Q: What is the starting design, and how does it sit on its target?

The target, an acetyltransferase (GNAT) domain-containing protein from Actinomycetes: MTLLEVRPLTARDHSAVAAVLSNDNGYAERVLGRPSRLQDVDELMASRPPGTSADQKPSLGLWVDNDLVGVAELMSDFPELGTNYLGVLQIRADCQGQGLARAFHDQIAATFQEARRWRLTVVDTNSDVQGFWERMGYEQTGESRPWNSGSGVEHSVFVMERDAE

The starting nanobody: QVQLVESGGGLVQAGDSLRLSCAASGLTFSDYIMGWFRQAPGREREFVASINRSGRTKYGTDSVKGRFAISRDNAKNTMYLQMNSLKPEDTAVYYCAALPVDGPRWSYYYWGQGTQVTVSS

Structure prediction before any mutation:
């Protein structure tokens, strides 16, 4: 029987997280302008806006039979009270196409039910995923913003939201 | 193109006050968390203060809290740092920063060029 488990990432998971981030079917190149690197693990697990607390920023893993196959980063009550922000949800490329992203998101939503709204963005160079988020109940808000990952190229990000219930 | 420009630095005596300004362009200012950081010679850049979109403030150390006050004027696209009771240990280059709230990562800031504050004893 295949066991799916969603739980917090810890320091013991650093090398496994690095493997997920590097097995990305070109995501880092499209979004960050470079391949993934070990510093991206620390950023995923620890970076947060100034003035927020660490307990607002859970970093989660999806395990299938003890293999880490996905990572997610979210921020509670961000950018405003009552909104949970999904910063990253990424499934290892060799595990994609199996419904794991939906399963991961559903478990996250079930765990963090206190939010009234979920918010995320889609980067312009990764726009193909908009259909997936629409099927998950997200709608485009019509908002877009410039965003720069340090690549020297400014991206646009397009905002999507979903009411929690 | 996002630009952040600090002003208001200078040479002052201990006990004096200064007000730093950060003028922003190329962004929708009200959508950003704004912050002040400083870097003294031979030290790493340290967090001084931040102000979020709703006006809530945070300060980096107890020695700054109560002497420094961060504020923002969204109509003027400008953030301020009022620095009172300045001490020689406040000598540093002060940097304005803007953090986008929307995006897949919160690791990347827009930064100003910095303004020097020097407090003589």
């Amino acid at each position: 029987m295949t066991l799916l488990e969603v739980r917090p990432l810890t320091a013991r998971d650093h090398s496994a997280v690095a493997a997920v981030l590097s097995n990305d079917n070109g995501y880092a190149e499209r979004v960050l302008g470079r391949p993934s690197r070990l510093q991206d693990v620390d950023e995923l697990m620890a970076s947060r806006p100034p003035g927020t607390s660490a307990d607002q920023k859970p970093s989660l893993g999806l395990w299938v039979d003890n293999d880490l196959v996905g990572v997610a980063e979210l921020m509670s009550d961000f950018p405003e009270l009552g909104t949970n922000y999904l910063g990253v949800l990424q499934i290892r490329a060799d595990c994609q196409g199996q419904g794991l992203a939906r399963a991961f998101h559903d478990q996250i939503a079930a765990t963090f039910q206190e939010a009234r709204r979920w918010r995320l963005t889609v980067v312009d160079t990764n726009s193909d995923v908009q259909g997936f988020w629409e099927r998950m109940g997200y709608e485009q808000t019509g908002e877009s913003r410039p965003w720069n990952s340090g690549s020297g190229v400014e991206h646009s990000v397009f905002v999507m939201e979903r009411d929690a219930e | 193109q996002v630009q952040l420009v600090e002003s208001g630095g200078g040479l002052v005596q201990a006990g004096d006050s200064l007000r730093l300004s950060c003028a922003a362009s190329g962004l929708t200012f009200s959508d950003y968390i704004m912050g002040w950081f400083r870097q003294a010679p031979g030290r790493e850049r340290e967090f001084v203060a931040s102000i979020n979109r709703s006006g809530r403030t945070k300060y980096g150390t107890d020695s700054v809290k109560g002497r420094f006050a961060i504020s923002r004027d969204n109509a003027k696209n400008t953030m301020y740092l009022q620095m009172n009771s300045l001490k020689p240990e406040d000598t540093a280059v002060y940097y304005c920063a803007a953090l986008p709230v929307d995006g897949p990562r919160w690791s990347y800031y827009y930064w100003g060029q910095g303004t020097q504050v020097t407090v003589s004893s």

A: It binds mainly through CDR3, which lies against target Phe78, Tyr85 and Trp147, while binder Asp31 and Asp102 pair with target arginines. Numbering is sequential along each chain, rather than by an antibody scheme. Every structure here, and every gain, loss or tie, is computed rather than measured.

Q: What does the first round show, with methionine in place of Trp106 in CDR3?

A: It is predicted to weaken binding, so the parent sequence, the best design so far, stays. Tryptophan rests against target Pro49, Met75, Phe78 and Tyr85, among others. The variant has no reliable pose, but a slim, flexible side chain may fill that space poorly.

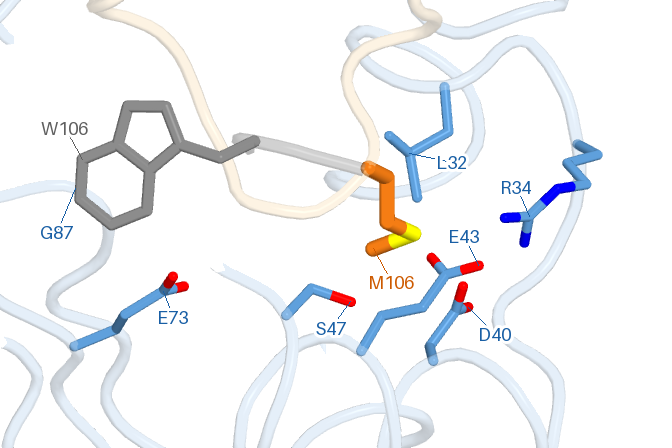
Methionine in place of Trp106, overlaid on the earlier pose near target Glu73 and Gly87, with the old side chain gray, the new orange and target residues blue. These views use one predicted model apiece and draw its polar contacts as dashes; the text goes by what most predictions agree on, which may be fewer bonds.

Q: And tryptophan in place of Tyr108, also in CDR3?

A: The mutation is predicted to be deleterious and is dropped. Tyrosine hydrogen-bonds to target Arg34 and touches Ser149 and Gly150. Losing its hydroxyl could matter, though the variant cannot be placed with confidence.

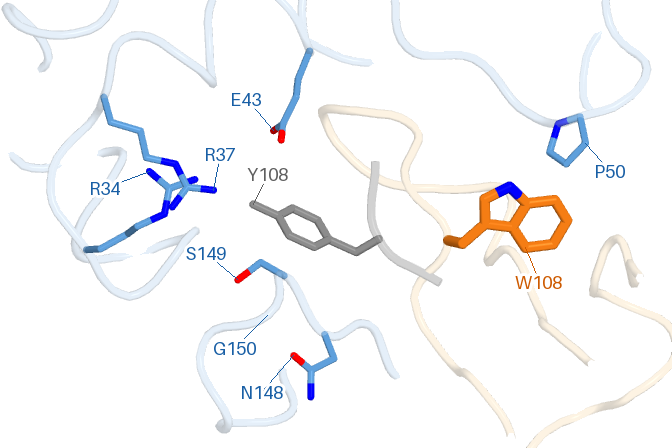
Tryptophan in place of Tyr108, overlaid on the earlier pose near target Arg34, Ser149 and Gly150.

Q: What about aspartate in place of Gly103 in the same loop?

A: This is expected to be a weaker binder, and glycine stays. Its backbone hydrogen-bonds to target Tyr85. The variant's pose is uncertain, but a charge may be unwelcome among the aromatic residues there.

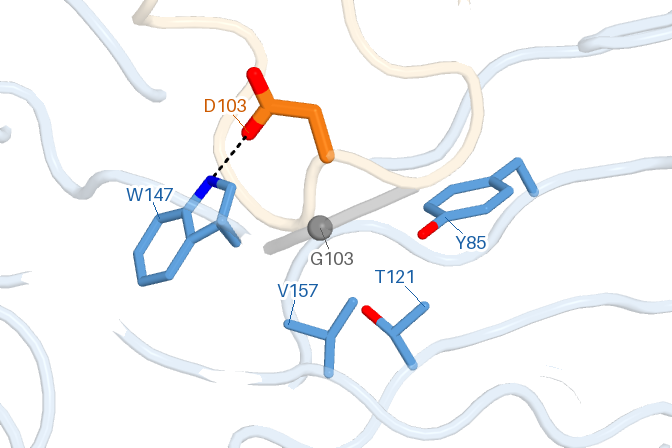
Aspartate in place of Gly103, with target Tyr85 and Trp147.

Q: How does tyrosine in place of Leu99 in CDR3 fare?

A: It is predicted to strengthen binding and enters the parent sequence. Leucine touches only target Pro49, whereas tyrosine spans Arg48, Pro49 and Pro50. Aromatic rings stack well on prolines, which may outweigh the loss of binder Pro100's contact with target Trp147 and binder Arg105's salt bridge to target Glu43.

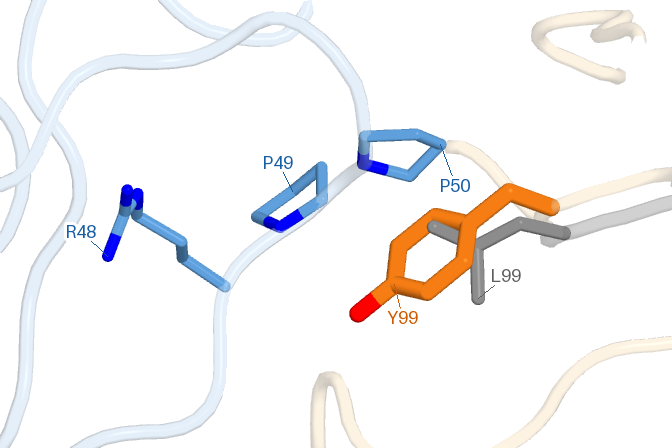
Tyrosine in place of Leu99, with target Arg48, Pro49 and Pro50.

Q: What happens with arginine in place of Lys58 in CDR2?

A: The mutation is predicted to be neutral, so lysine stays. Both long, positive side chains lie against target Gly51. Arginine adds a hydrogen bond to that residue's backbone, without evident benefit.

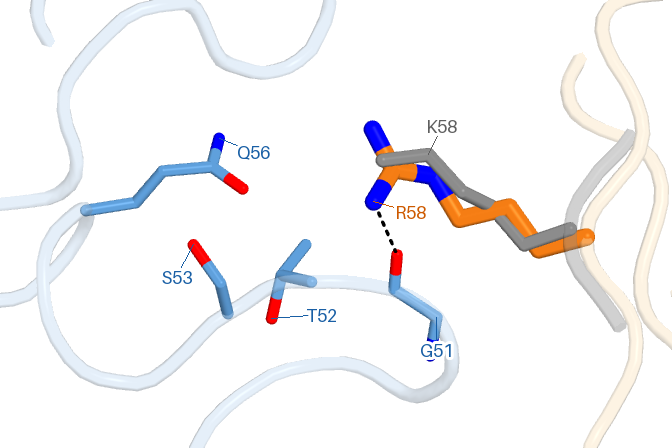
Arginine in place of Lys58, with target Gly51 and Gln56.

Q: And tyrosine in place of Trp106?

A: This is expected to be a stronger binder and is carried forward. Tryptophan lies near target Pro49, Met75 and Tyr85, but tyrosine settles elsewhere, against Tyr27, Leu32 and Asp40. Binder Arg105 also gains contact with target Val88, and binder Tyr109 with target Pro49. A smaller ring may let the loop seat better while keeping an aromatic face that methionine lacks.

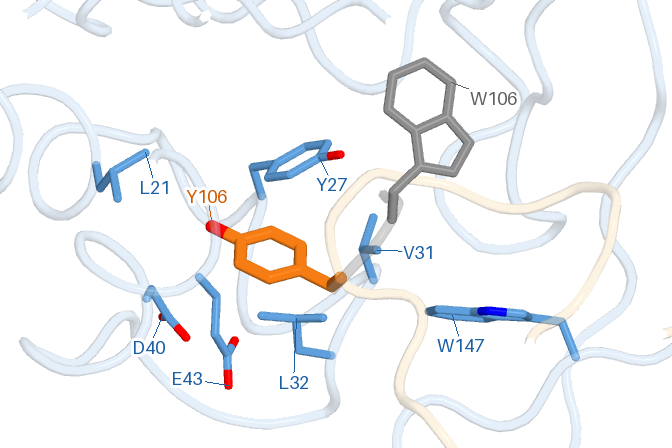
Tyrosine in place of Trp106, with the old binder overlaid on the new pose near target Tyr27, Leu32 and Asp40.

Q: What does aspartate in place of Ile33 in CDR1 do?

A: It is predicted to weaken binding greatly and is discarded. Isoleucine fits against target Pro50 and Phe78, which aspartate only grazes. A short, charged group is probably a poor match for this hydrophobic patch.

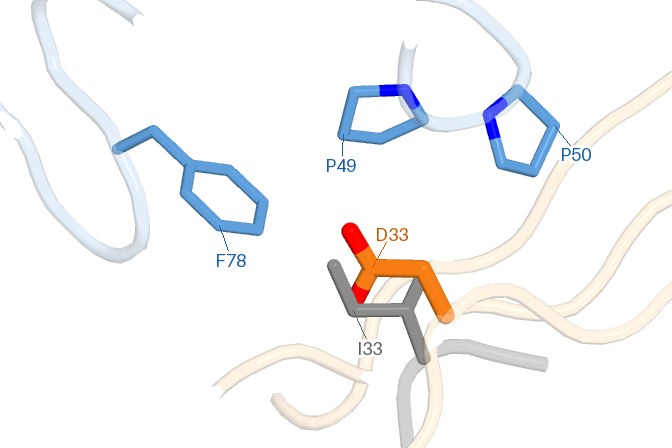
Aspartate in place of Ile33, with target Pro49, Pro50 and Phe78.

Q: How does arginine in place of Lys58 fare in the current parent sequence?

A: Here it is predicted to be deleterious, so lysine remains. Lysine now makes the hydrogen bond to the target Gly51 backbone itself, leaving arginine nothing to add. Binder Tyr109 loses contact with target Pro49, but the contacts at position 58 do not explain the decline.

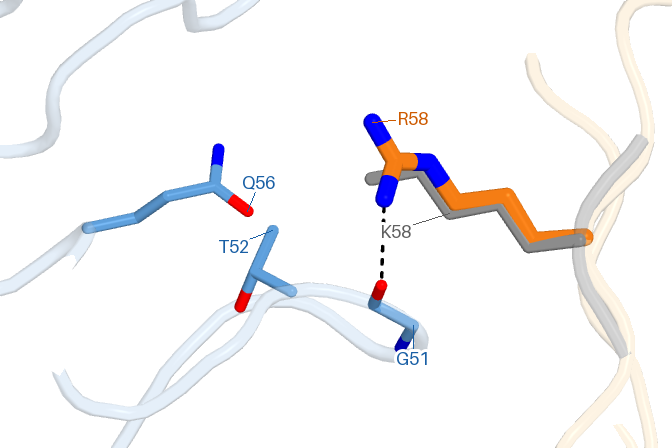
Arginine in place of Lys58, with target Gly51 and Thr52.

Q: What about alanine in place of Tyr109 in CDR3?

A: The variant is expected to be a weaker binder and is set aside. Tyrosine covers target Pro49 and Pro50 and hydrogen-bonds to the Arg48 backbone. Alanine, apparently too short, makes no lasting contact, and binder Ile33 and Ser50 also lose interactions with Pro50.

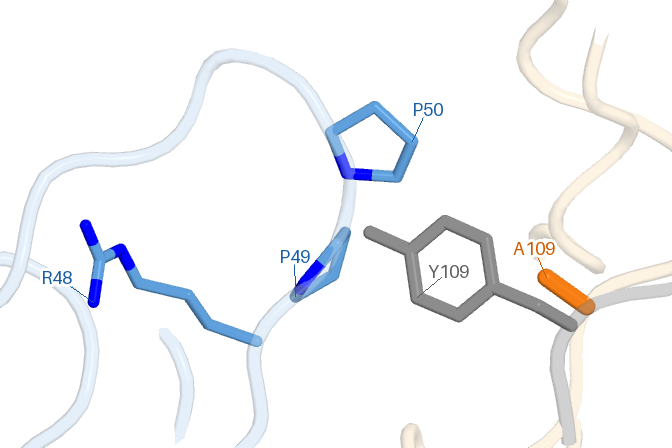
Alanine in place of Tyr109, with target Arg48, Pro49 and Pro50.

Q: And threonine in place of Gly103?

A: This is predicted to be beneficial and joins the parent sequence. Threonine keeps the backbone hydrogen bond to target Tyr85 and adds packing against Trp147, suggesting room for a small, uncharged side chain. Binder Tyr99 gains a hydrogen bond to target Ser47, and binder Val101 meets target Phe78 and Pro79, although binder Asp102 loses its bond to Tyr85.

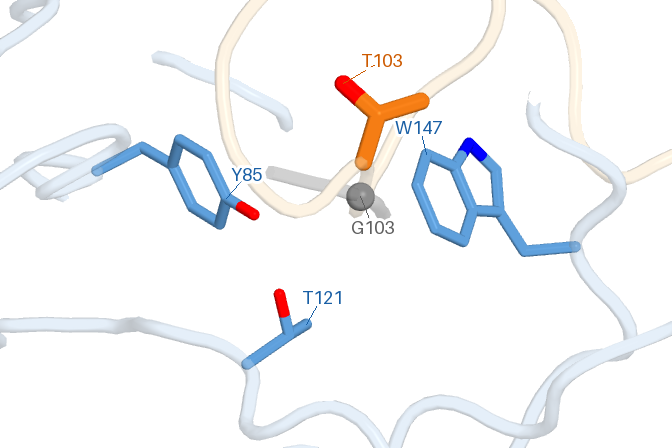
Threonine in place of Gly103, with target Tyr85, Thr121 and Trp147.

Q: What comes of alanine in place of Ile33?

A: It is expected to be a much weaker binder, so isoleucine stays. Alanine hardly reaches target Pro50 and Phe78, where isoleucine packs. Since both alanine and aspartate fare badly, missing hydrophobic bulk is a likelier cause than charge alone.

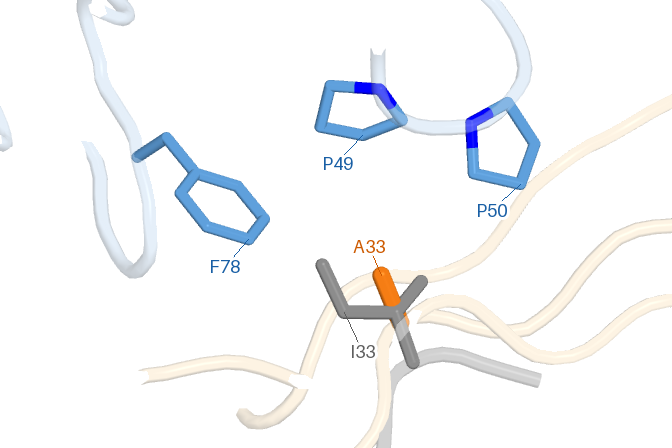
Alanine in place of Ile33, with target Pro50 and Phe78.

Q: How about tyrosine in place of Thr103?

A: The mutation is predicted to weaken binding and is dropped. Tyrosine keeps the backbone bond to target Tyr85 and adds one to Thr121, but trades Trp147 for Phe78, Tyr85 and Gly87. Binder Val101 loses target Phe78, and binder Tyr99 its bond to target Ser47, so the ring may displace its neighbors.

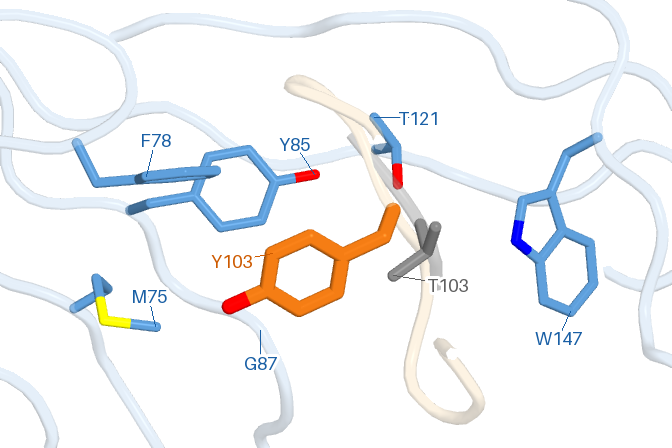
Tyrosine in place of Thr103, with target Phe78, Tyr85, Gly87 and Trp147.

Q: What does asparagine in place of Asp102 in CDR3 do?

A: It is predicted to be deleterious, and aspartate stays. Aspartate forms salt bridges with target Arg119 and Arg145, while the similarly shaped but neutral asparagine only hydrogen-bonds to Arg119. The charge seems worth having despite nearby target Glu143.

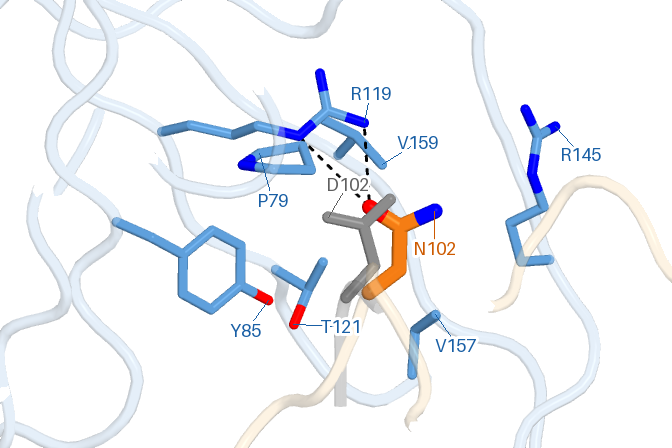
Asparagine in place of Asp102, with target Arg119, Thr121 and Arg145.

Q: And glutamine in place of Asp31 in CDR1?

A: This is expected to be a weaker binder and is not kept. A salt bridge with target Arg145 becomes a hydrogen bond, again suggesting that this arginine prefers a negative partner.

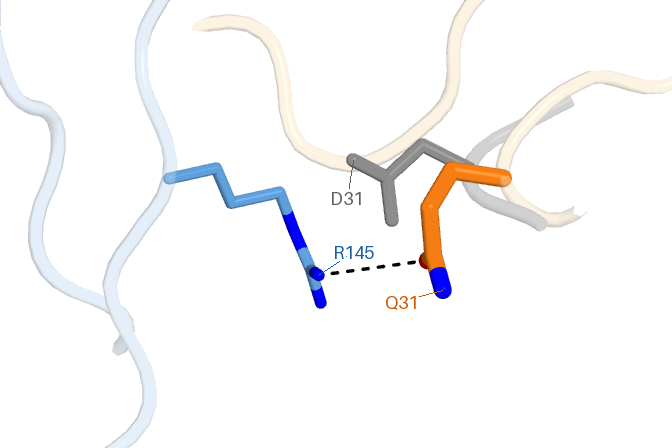
Glutamine in place of Asp31, with target Arg145.

Q: What about tyrosine in place of Ser50 in CDR2?

A: It is predicted to weaken binding sharply, so serine stays. Serine nestles against target Pro50 and hydrogen-bonds to its backbone, whereas tyrosine lies on Gly51. Binder Ile33 loses target Pro50, and binder Tyr99 loses target Ser47 and Arg48, suggesting that the ring crowds this loop.

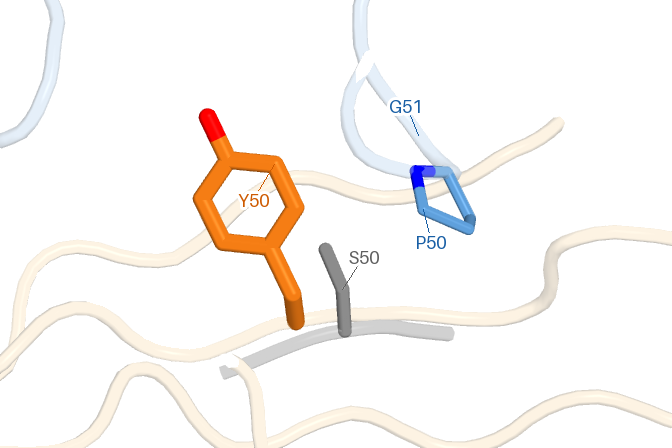
Tyrosine in place of Ser50, with target Pro50 and Gly51.

Q: Which design is best overall?

A: The one with tyrosine in place of Leu99, threonine in place of Gly103 and tyrosine in place of Trp106. It is expected to be a far stronger binder than the starting design, and its interface is modelled with confidence.

Its sequence: QVQLVESGGGLVQAGDSLRLSCAASGLTFSDYIMGWFRQAPGREREFVASINRSGRTKYGTDSVKGRFAISRDNAKNTMYLQMNSLKPEDTAVYYCAAYPVDTPRYSYYYWGQGTQVTVSS

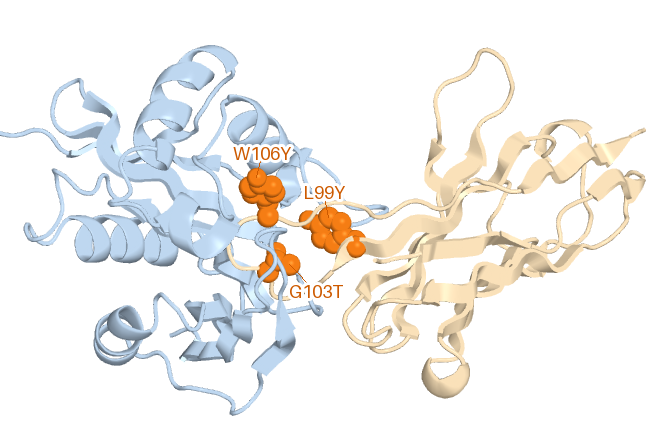
The final complex, with the target pale blue, the binder pale orange and the changed side chains as orange spheres.

Q: What does this target want from a binder?

A: The predictions favor enclosing the target's Arg48 to Pro50 loop with tyrosines at binder positions 99 and 109, a small hydrogen-bonding serine at 50, and hydrophobic isoleucine at 33, which also meets target Phe78. They favor negative charges at 31 and 102, facing the target's Arg119 and Arg145 patch. Position 103 suits a small, uncharged threonine beside target Trp147, and 106 suits tyrosine, which finally hydrogen-bonds to target Asp40 and rests against Glu43 and Leu44.

The predictions argue against shrinking 33 or 109, neutralizing either aspartate, adding bulk at 50, or putting aspartate or tyrosine at 103. Methionine at 106, tryptophan at 108 and arginine at 58 bring no predicted gain.